Fitting an antibody to the ACT domain-containing protein from Motiliproteus

How does an antibody hold a surface that is partly oily and partly charged? The site we are considering, on an ACT domain-containing protein from Motiliproteus, spans two helical stretches and their neighboring loops. Small nonpolar side chains lie among arginines and glutamates, so a binder must cover the former without stranding the latter away from water. All the structures and outcomes here are computed, and none has been measured in an experiment.

The target sequence is: MHRQMTVVSQDRPGLLVEVTSLLAEAGIDIRDLDSQEVGGQQFLKLICSDYDRGLAVLTAVGFQVIAQETVLIRLEDRPGALAQVARQLAEESVAVRGISLIQQSEGVGLVAISSDNDRRVREIFADALIN

The starting antibody Fv is: VH: EVQLVESGGGLVQPGGSLRLSCAASGFTLSSHLMHWVRQAPGKGLEWVASIIAIVDLASYADSVKGRFTISADTSKNTAYLQMNSLRAEDTAVYYCARQGGSGGEGNGLYWGQGTLVTVSS VL: DIQMTQSPSSLSASVGDRVTITCRASQSIYNRLAWYQQKPGKAPKLLIYSASSLQSGVPSRFSGSRSGTDFTLTISSLQPEDFATYYCQQHNYPRGLMLTFGQGTKVEIK

Here is the predicted structure of the unmutated complex.
């Protein structure tokens, strides 16, 4: 089972070393890792040998970690953008369990979406998809 | 409300043992990074040990390695510091602290009230 | 291991003075530094986290800044309740769970 998690941080030197060193100290292997920067934020997408333990250890020390099931999208930061996302999901009959703005910088918003159909959400917002 | 209450301090002879407790309320202790920090009379703060109980990860200061053991009991929401082979220089107020940084909380330490350990003949 | 060198070890000041306290890390810790206030017989209290972020409920006269490995706590106008000992603290960079404190700065009334 190869569930991905995404560490979200402001773009900074040393994030990769901090995350990989902590996981190694906890005895957790990294099977896959990809790094991406969007709007001044850095995203480490990783697959651990033990998803639950990896998520727990990173969260315990205060990293912001987005679970596999949560869809992360980039939006232009405009009035009504979040409402438009919610409307579009409702039109597609996707049940939203949670939607939140997790980061906002001038012109760019990052939105986390928890739903009953994350695959469909990824399809709908493919052009804005971060994870 | 989030609260940490230390207990178990007291007077002990050199070479003796003592177990400190840190009872947590308002959060699940085993899923947070927890610390013990001590302060000798008139001195500064010194890190002693840390644990993330849910993943069995613990770390110790060199001054206490092999003598002290940090642990947690998830059913009691309590962390412990087992102190063996105590020395006069272990005399201090011992604080339990929780690492913040999740849930919108600032990423610093949130402290209990402390418990005094005196190692003296 | 990361060492924190805090200065001065003590200072005397009057109410209304601007006070600065510095900490230097022996290697890069990014912004993983916090400042604490401690009064006699009391546990330390978090003032500043992430080098410059003000903890909820802490007066705005307290501020923190970073320049490389140099960190500064500033009290813009010292008040009677600010006479205390101040500690900087780095946390677990990049070595997992380790913490390191500065040796402290005692702020006394002149």
């Amino acid at each position: 089972m190869h569930r991905q998690m995404t560490v979200v941080s402001q773009d900074r030197p040393g994030l990769l070393v901090e995350v990989t060193s902590l996981l190694a100290e906890a005895g957790i292997d990294i099977r896959d890792l990809d790094s991406q920067e969007v709007g001044g934020q850095q995203f480490l997408k990783l697959i651990c040998s033990d998803y639950d333990r990896g998520l727990a250890v990173l969260t315990a020390v205060g990293f912001q970690v987005i679970a596999q099931e949560t869809v992360l999208i980039r939006l232009e930061d405009r009035p009504g953008a979040l409402a438009q996302v919610a409307r579009q999901l409702a039109e597609e009959s996707v049940a939203v369990r949670g939607i939140s703005l997790i980061q906002q910088s001038e012109g760019v918003g990052l939105v986390a979406i928890s739903s009953d159909n994350d695959r469909r959400v990824r399809e709908i917002f493919a052009d804005a998809l971060i994870n | 409300e989030v609260q940490l209450v230390e207990s178990g301090g007291g007077l002990v002879q050199p070479g003796g043992s003592l177990r400190l407790s840190c009872a947590a309320s308002g959060f699940t202790l085993s899923s947070h990074l927890m610390h013990w920090v001590r302060q000798a009379p008139g001195k500064g703060l010194e890190w002693v040990a840390s644990i993330i109980a849910i993943v069995d990860l613990a770390s110790y200061a060199d001054s206490v390695k092999g003598r002290f053991t940090i642990s947690a009991d998830t059913s009691k929401n309590t962390a412990y510091l087992q102190m063996n082979s105590l020395r006069a220089e272990d005399t201090a107020v011992y604080y339990c602290a929780r690492q913040g940084g999740s849930g919108g909380e600032g990423n610093g330490l949130y402290w209990g009230q402390g418990t005094l350990v005196t190692v003296s003949s | 291991d990361i060492q924190m060198t805090q200065s001065p070890s003590s200072l005397s000041a009057s109410v209304g003075d601007r006070v600065t306290i510095t900490c230097r890390a022996s290697q890069s810790i990014y912004n993983r530094l916090a400042w604490y206030q401690q009064k006699p017989g009391k546990a330390p209290k978090l003032l500043i986290y992430s080098a410059s972020s003000l903890q909820s409920g802490v007066p705005s006269r307290f501020s923190g800044s970073r320049s490389g490995t140099d960190f500064t706590l500033t009290i813009s106008s010292l008040q009677p309740e600010d006479f205390a000992t101040y500690y900087c603290q780095q946390h677990n960079y990049p070595r997992g769970l380790m913490l390191t404190f500065g040796q402290g700065t005692k702020v006394e009334i002149k």

We call the heavy chain HC and the light chain LC, and number each sequentially rather than by an antibody convention. At the start, HC loops lie against the target's Glu25, Ala26 and the helix from Arg53 to Val61, while LC loops meet its Arg12, Val17 and Glu18. Each design is made from the best so far, the parent, and compared with it.

We begin with LC asparagine 31 to aspartate and LC serine 50 to aspartate. Our model suggests that the pair enhances recognition of the target. Neither original residue has a steady contact. Now LC Asp31 forms a salt bridge with target Arg12, while LC Asp50 only grazes it, and LC Tyr30 shifts from that arginine to target Gly14. The salt bridge is a plausible source of the gain, though the substitutions are not tested separately. This design becomes the parent.

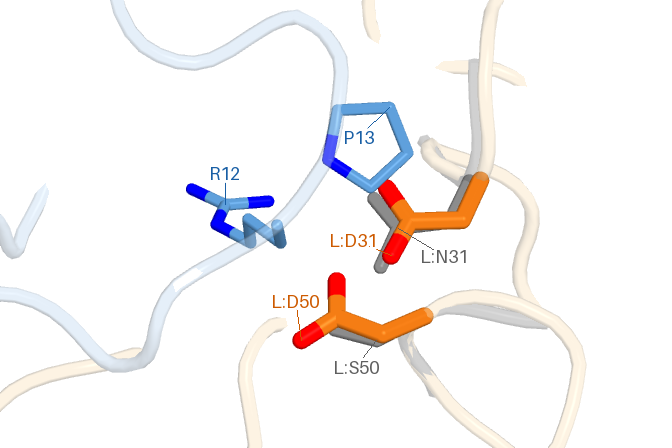
LC asparagine 31 to aspartate and serine 50 to aspartate near target Arg12 and Pro13, with the old binder laid onto the new pose, old side chains gray, new ones orange and target residues blue. Each close-up shows one of several predicted models, with close polar atoms joined by dashes; a bond that most other predictions lack is treated as absent in the text.

Next come HC valine 55 to methionine and LC arginine 32 to glutamate. Relative to the parent, this design is predicted to bind far worse. In the parent, HC Val55 rests on target Arg53 and Val57, and LC Arg32 forms a salt bridge with target Glu18, despite sitting close to the like charge of Arg12. The variant has no reliable placement, so we cannot read its contacts. Glutamate might repel Glu18, or the longer methionine might fit poorly. We keep the parent.

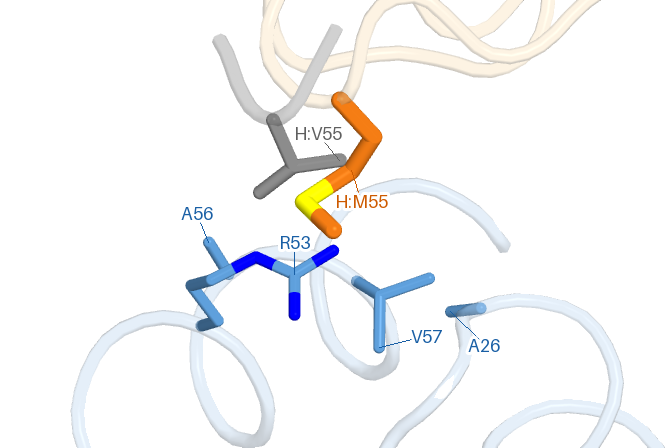
HC valine 55 to methionine, with target Ala26, Arg53, Ala56 and Val57.

With LC tyrosine 30 to lysine and LC arginine 32 to asparagine in place, predicted binding is much weaker than for the parent. Again the model cannot settle on a pose. The substitutions remove both the ring lying on target Pro13 and Gly14 and the charge paired with target Glu18. Either loss could matter, and the parent stays.

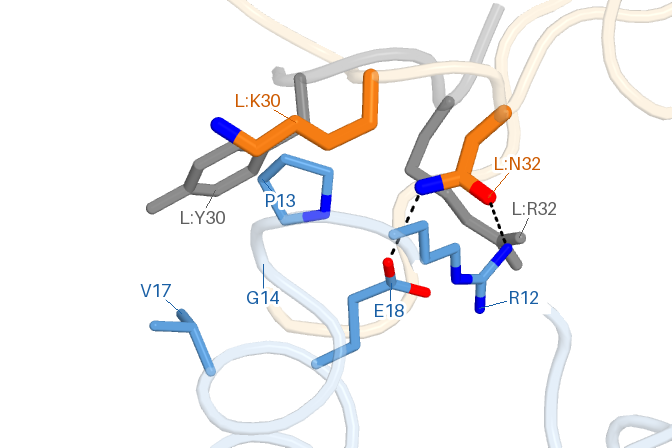
LC tyrosine 30 to lysine and arginine 32 to asparagine, with target Arg12, Pro13, Gly14, Val17 and Glu18.

Against the target, the LC aspartate 50 to tyrosine variant is predicted to perform better than the parent. Where aspartate hardly reaches target Arg12, tyrosine packs against it. An aromatic ring can lie along an arginine's aliphatic stem or flat guanidinium group, so reach and surface may count for more here than a second negative charge. This is a single substitution, so the credit is clear, and we carry it forward.

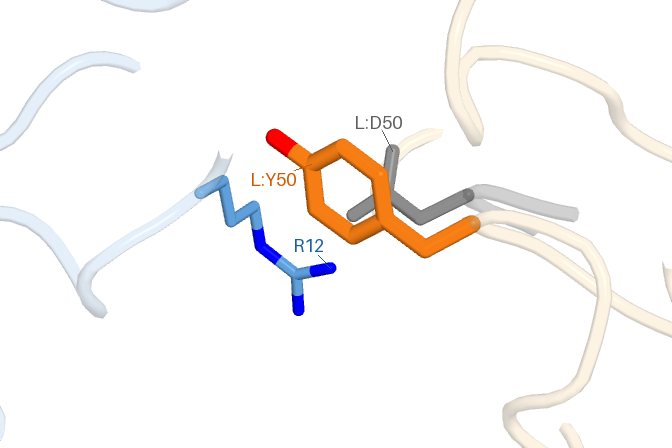
LC aspartate 50 to tyrosine, with target Arg12.

Our model suggests that HC glutamine 99 to tyrosine leaves recognition of the target essentially unchanged. Both side chains, in the third HC loop, lie against target Val61, and LC Arg32 picks up contact with target Arg12. The ring seems to add little to what glutamine already supplies, so we retain glutamine.

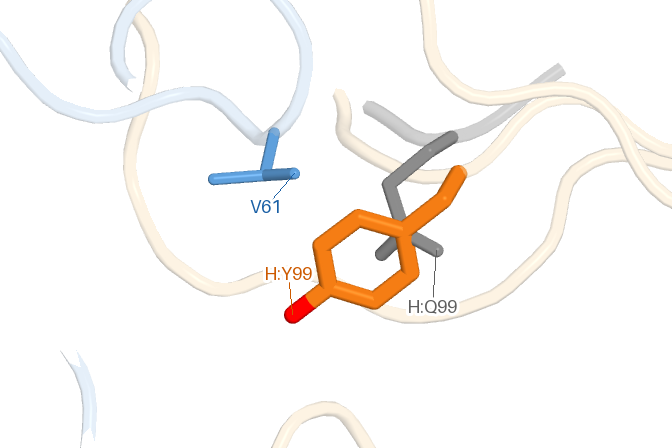
HC glutamine 99 to tyrosine, with target Val61.

Now consider HC glycine 100 to arginine with LC tyrosine 30 to arginine. Relative to the parent, this design is expected to bind far worse. HC position 100 only skims target Val61 and Gly62 either way. LC Arg30 looks productive, hydrogen bonding to the backbone of target Asp11 and Pro13 and forming a salt bridge with Glu18. But LC Asp31 and Tyr50 lose their hold on target Arg12, and LC Arg32 loses its hydrogen bond to the Pro13 backbone. The new contacts may come at the expense of a better network, although the HC substitution could also contribute. Neither is kept.

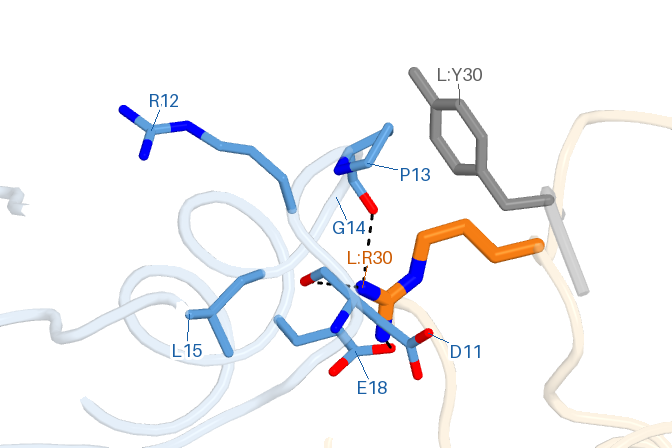
LC tyrosine 30 to arginine, with target Asp11, Arg12, Pro13, Gly14, Leu15 and Glu18.

With HC isoleucine 54 to valine and HC serine 102 to lysine in place, predicted binding is about the same as for the parent. Position 54 stays in marginal contact with target Ala56. Serine merely brushes target Gly62, whereas lysine reaches Thr59 and Ala60 and hydrogen bonds to the Thr59 backbone. LC Arg32 also gains contact with target Arg12. These additions bring no net benefit, perhaps because ordering a flexible lysine has a cost. The parent stands.

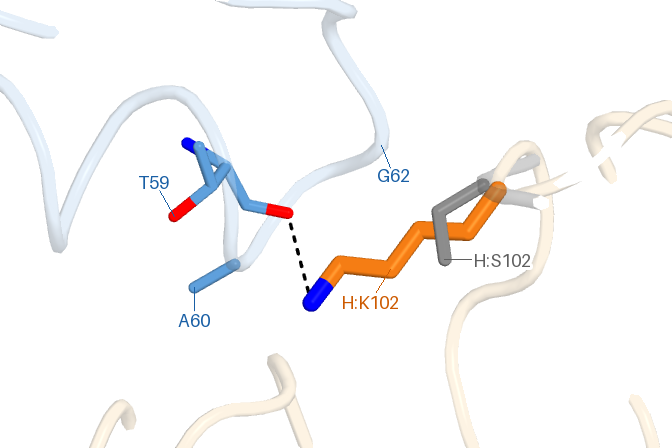
HC serine 102 to lysine, with target Thr59, Ala60 and Gly62.

Against the target, the variant with HC valine 55 to glutamate and HC glycine 101 to serine performs worse than the parent in the model. Glutamate packs against target Arg53, Ala56 and Val57 and forms a salt bridge with Arg53, but the backbone hydrogen bond that valine made to that arginine is gone. Serine makes closer contact with target Gly62 than glycine does. One reading is that the salt bridge cannot repay the lost bond and the cost of putting a charge beside nonpolar residues. We set both substitutions aside.

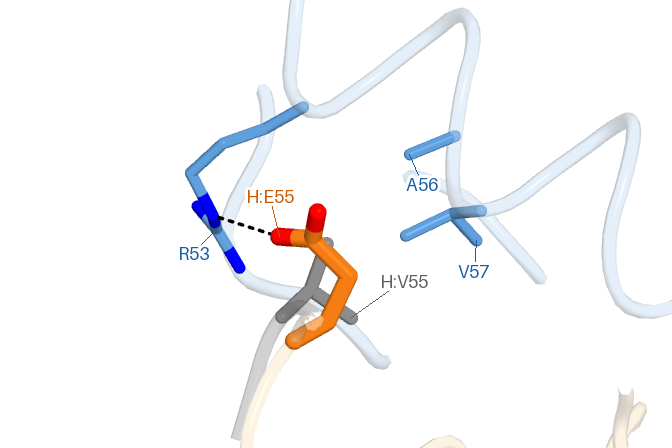
HC valine 55 to glutamate, with target Arg53, Ala56 and Val57.

Our model suggests that HC glycine 101 to tyrosine has no appreciable effect on recognition. Glycine's slight contact with target Gly62 disappears, and the ring finds no steady partner. Such tolerance makes the glutamate the likelier culprit in the previous design, though serine alone is untested. We stay with glycine.

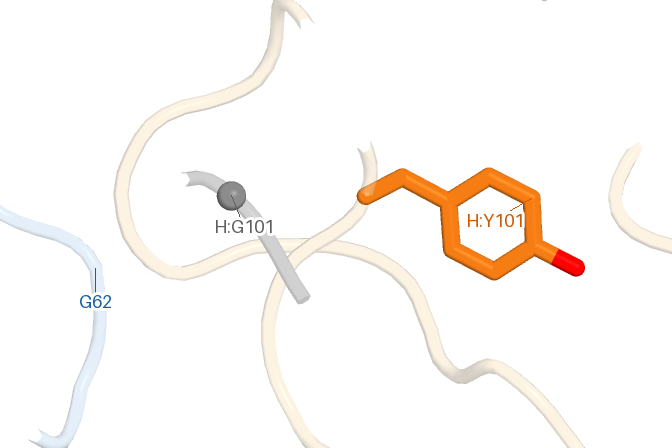
HC glycine 101 to tyrosine, with target Gly62.

We turn to HC leucine 57 to alanine and LC tyrosine 50 to asparagine. Relative to the parent, this design is predicted to bind far worse. Leucine covers target Ala26 and tyrosine lies against target Arg12, but neither shorter replacement keeps a steady contact. Lost packing is the natural explanation, and it fits the earlier advantage of tyrosine over aspartate, although we cannot divide the damage between the chains. The parent remains.

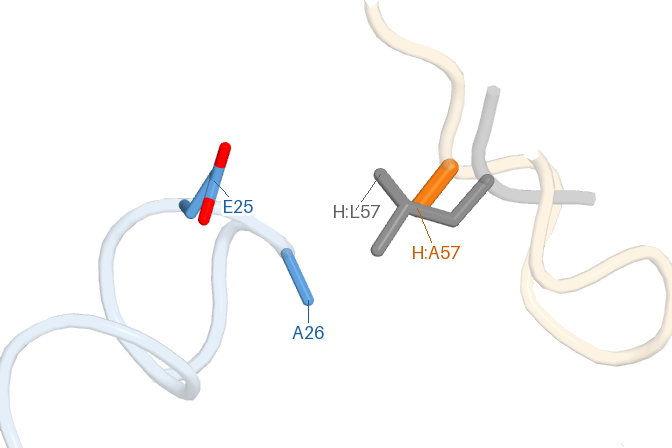
HC leucine 57 to alanine, with target Glu25 and Ala26.

With HC isoleucine 52 to tyrosine and LC tyrosine 30 to tryptophan in place, binding is expected to be much weaker than for the parent. The original residues sit against target Ala60 and against target Pro13 and Gly14, respectively. Both replacements are bulkier, and no dependable pose emerges. Crowding against such small target residues is possible, but we have no contacts to confirm it. We drop both.

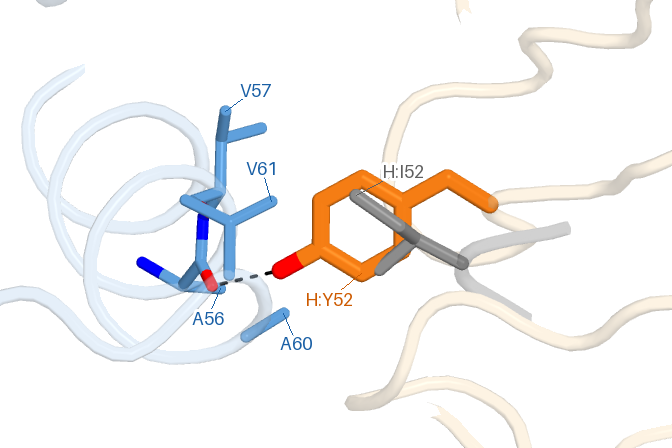
HC isoleucine 52 to tyrosine, with target Ala56, Val57, Ala60 and Val61.

Against the target, the variant with LC asparagine 92 to phenylalanine and LC proline 94 to serine is predicted to outperform the parent. In this third LC loop, asparagine has no steady partner, while phenylalanine lies across target Gly14, Val17 and Glu18. Position 94 remains at the fringe of target Val17 and Ser21. LC Tyr93 gives up Val17, but LC Asp31 and Arg32 gain packing on target Arg12, and Arg32 also meets Gly14. The ring plausibly fills unused space, though removing proline may also help the loop settle. Together they make the new parent.

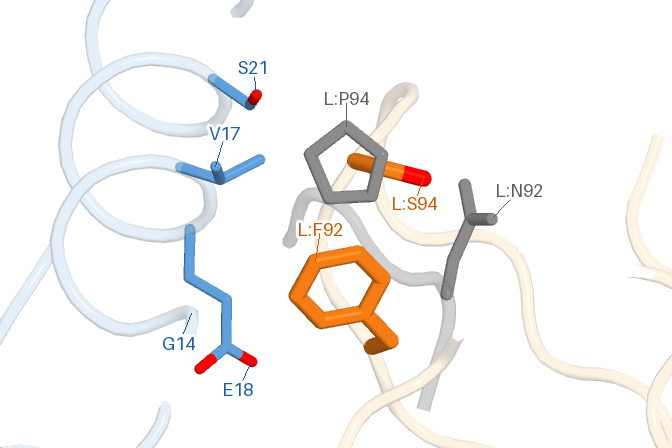
LC asparagine 92 to phenylalanine and proline 94 to serine, with target Gly14, Val17, Glu18 and Ser21 and the old binder laid onto the new pose.

Our model suggests that HC histidine 32 to tyrosine with LC histidine 91 to asparagine makes little difference to recognition. Before and after, the HC position only grazes target Ala60 and the LC position target Glu18, which may explain the indifference. LC Tyr93 loses packing on Glu18 without evident penalty. We keep the histidines.

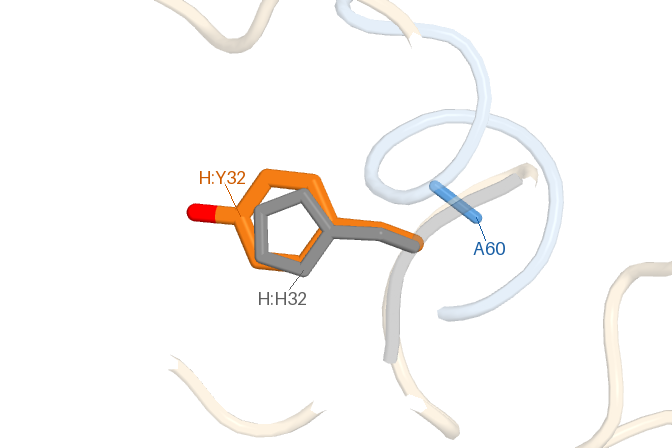
HC histidine 32 to tyrosine, with target Ala60.

Then we have HC alanine 58 to isoleucine and LC arginine 95 to serine. Relative to the parent, this design is expected to bind about the same. Neither position holds a steady target contact in either form, so belonging to a binding loop need not mean taking part in the interface. The parent is unchanged.

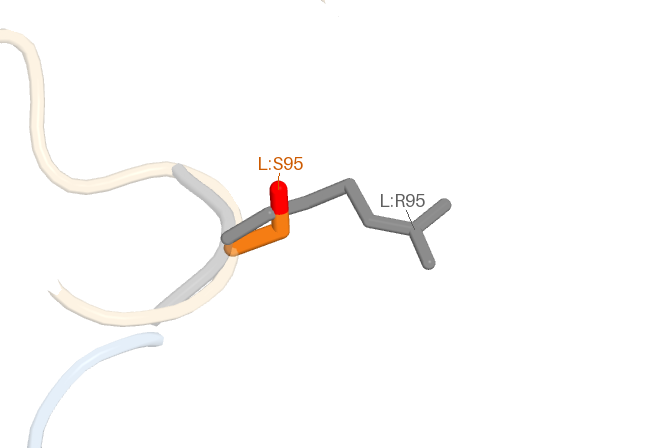
LC arginine 95 to serine, with no target residue close enough to be drawn.

The best design overall therefore carries LC asparagine 31 to aspartate, serine 50 to tyrosine, asparagine 92 to phenylalanine and proline 94 to serine, with the HC untouched. It is predicted to bind far better than the starting antibody, with moderate confidence in the modelled interface.

Its sequence is: VH: EVQLVESGGGLVQPGGSLRLSCAASGFTLSSHLMHWVRQAPGKGLEWVASIIAIVDLASYADSVKGRFTISADTSKNTAYLQMNSLRAEDTAVYYCARQGGSGGEGNGLYWGQGTLVTVSS VL: DIQMTQSPSSLSASVGDRVTITCRASQSIYDRLAWYQQKPGKAPKLLIYYASSLQSGVPSRFSGSRSGTDFTLTISSLQPEDFATYYCQQHFYSRGLMLTFGQGTKVEIK

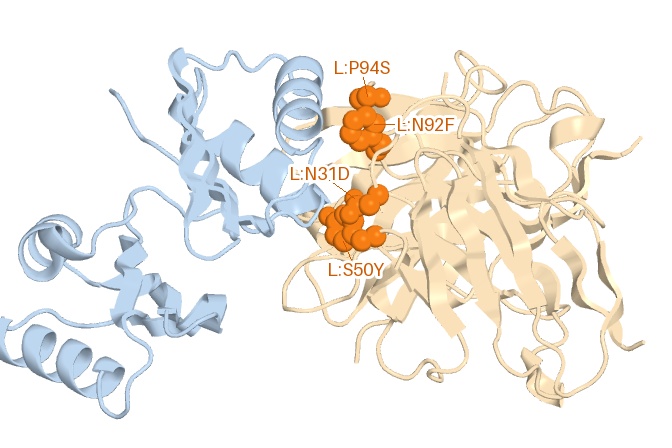
The whole final complex, with the target pale blue, the binder pale orange and side chains that differ from the start as orange spheres.

So what does this target want? The predictions favor meeting its Arg12 with an acid at LC 31 and an aromatic ring at LC 50, and its Glu18 with arginine at LC 32. They favor tyrosine at LC 30 over target Pro13 and Gly14, and phenylalanine at LC 92, tested only alongside serine at LC 94, over Gly14, Val17 and Glu18. LC Tyr93 adds a backbone hydrogen bond to Glu18 and reaches target Leu22 and Val61.

On the HC, the favored design keeps aliphatic side chains: Leu33 on target Val61 with a backbone hydrogen bond to Ala60, Ile52 on Ala60, Val55 on Arg53 and Val57, and Leu57 on Glu25 and Ala26. With the caution that the setbacks all involve paired substitutions, the predictions argue against shortening LC 50 or HC 57, enlarging HC 52 or 55, replacing LC Tyr30 or Arg32, and buying a new salt bridge at the price of established contacts. Changes at the fringe offer little, and the modelled gains come where previously idle positions reach the target's Arg12 to Glu18 stretch.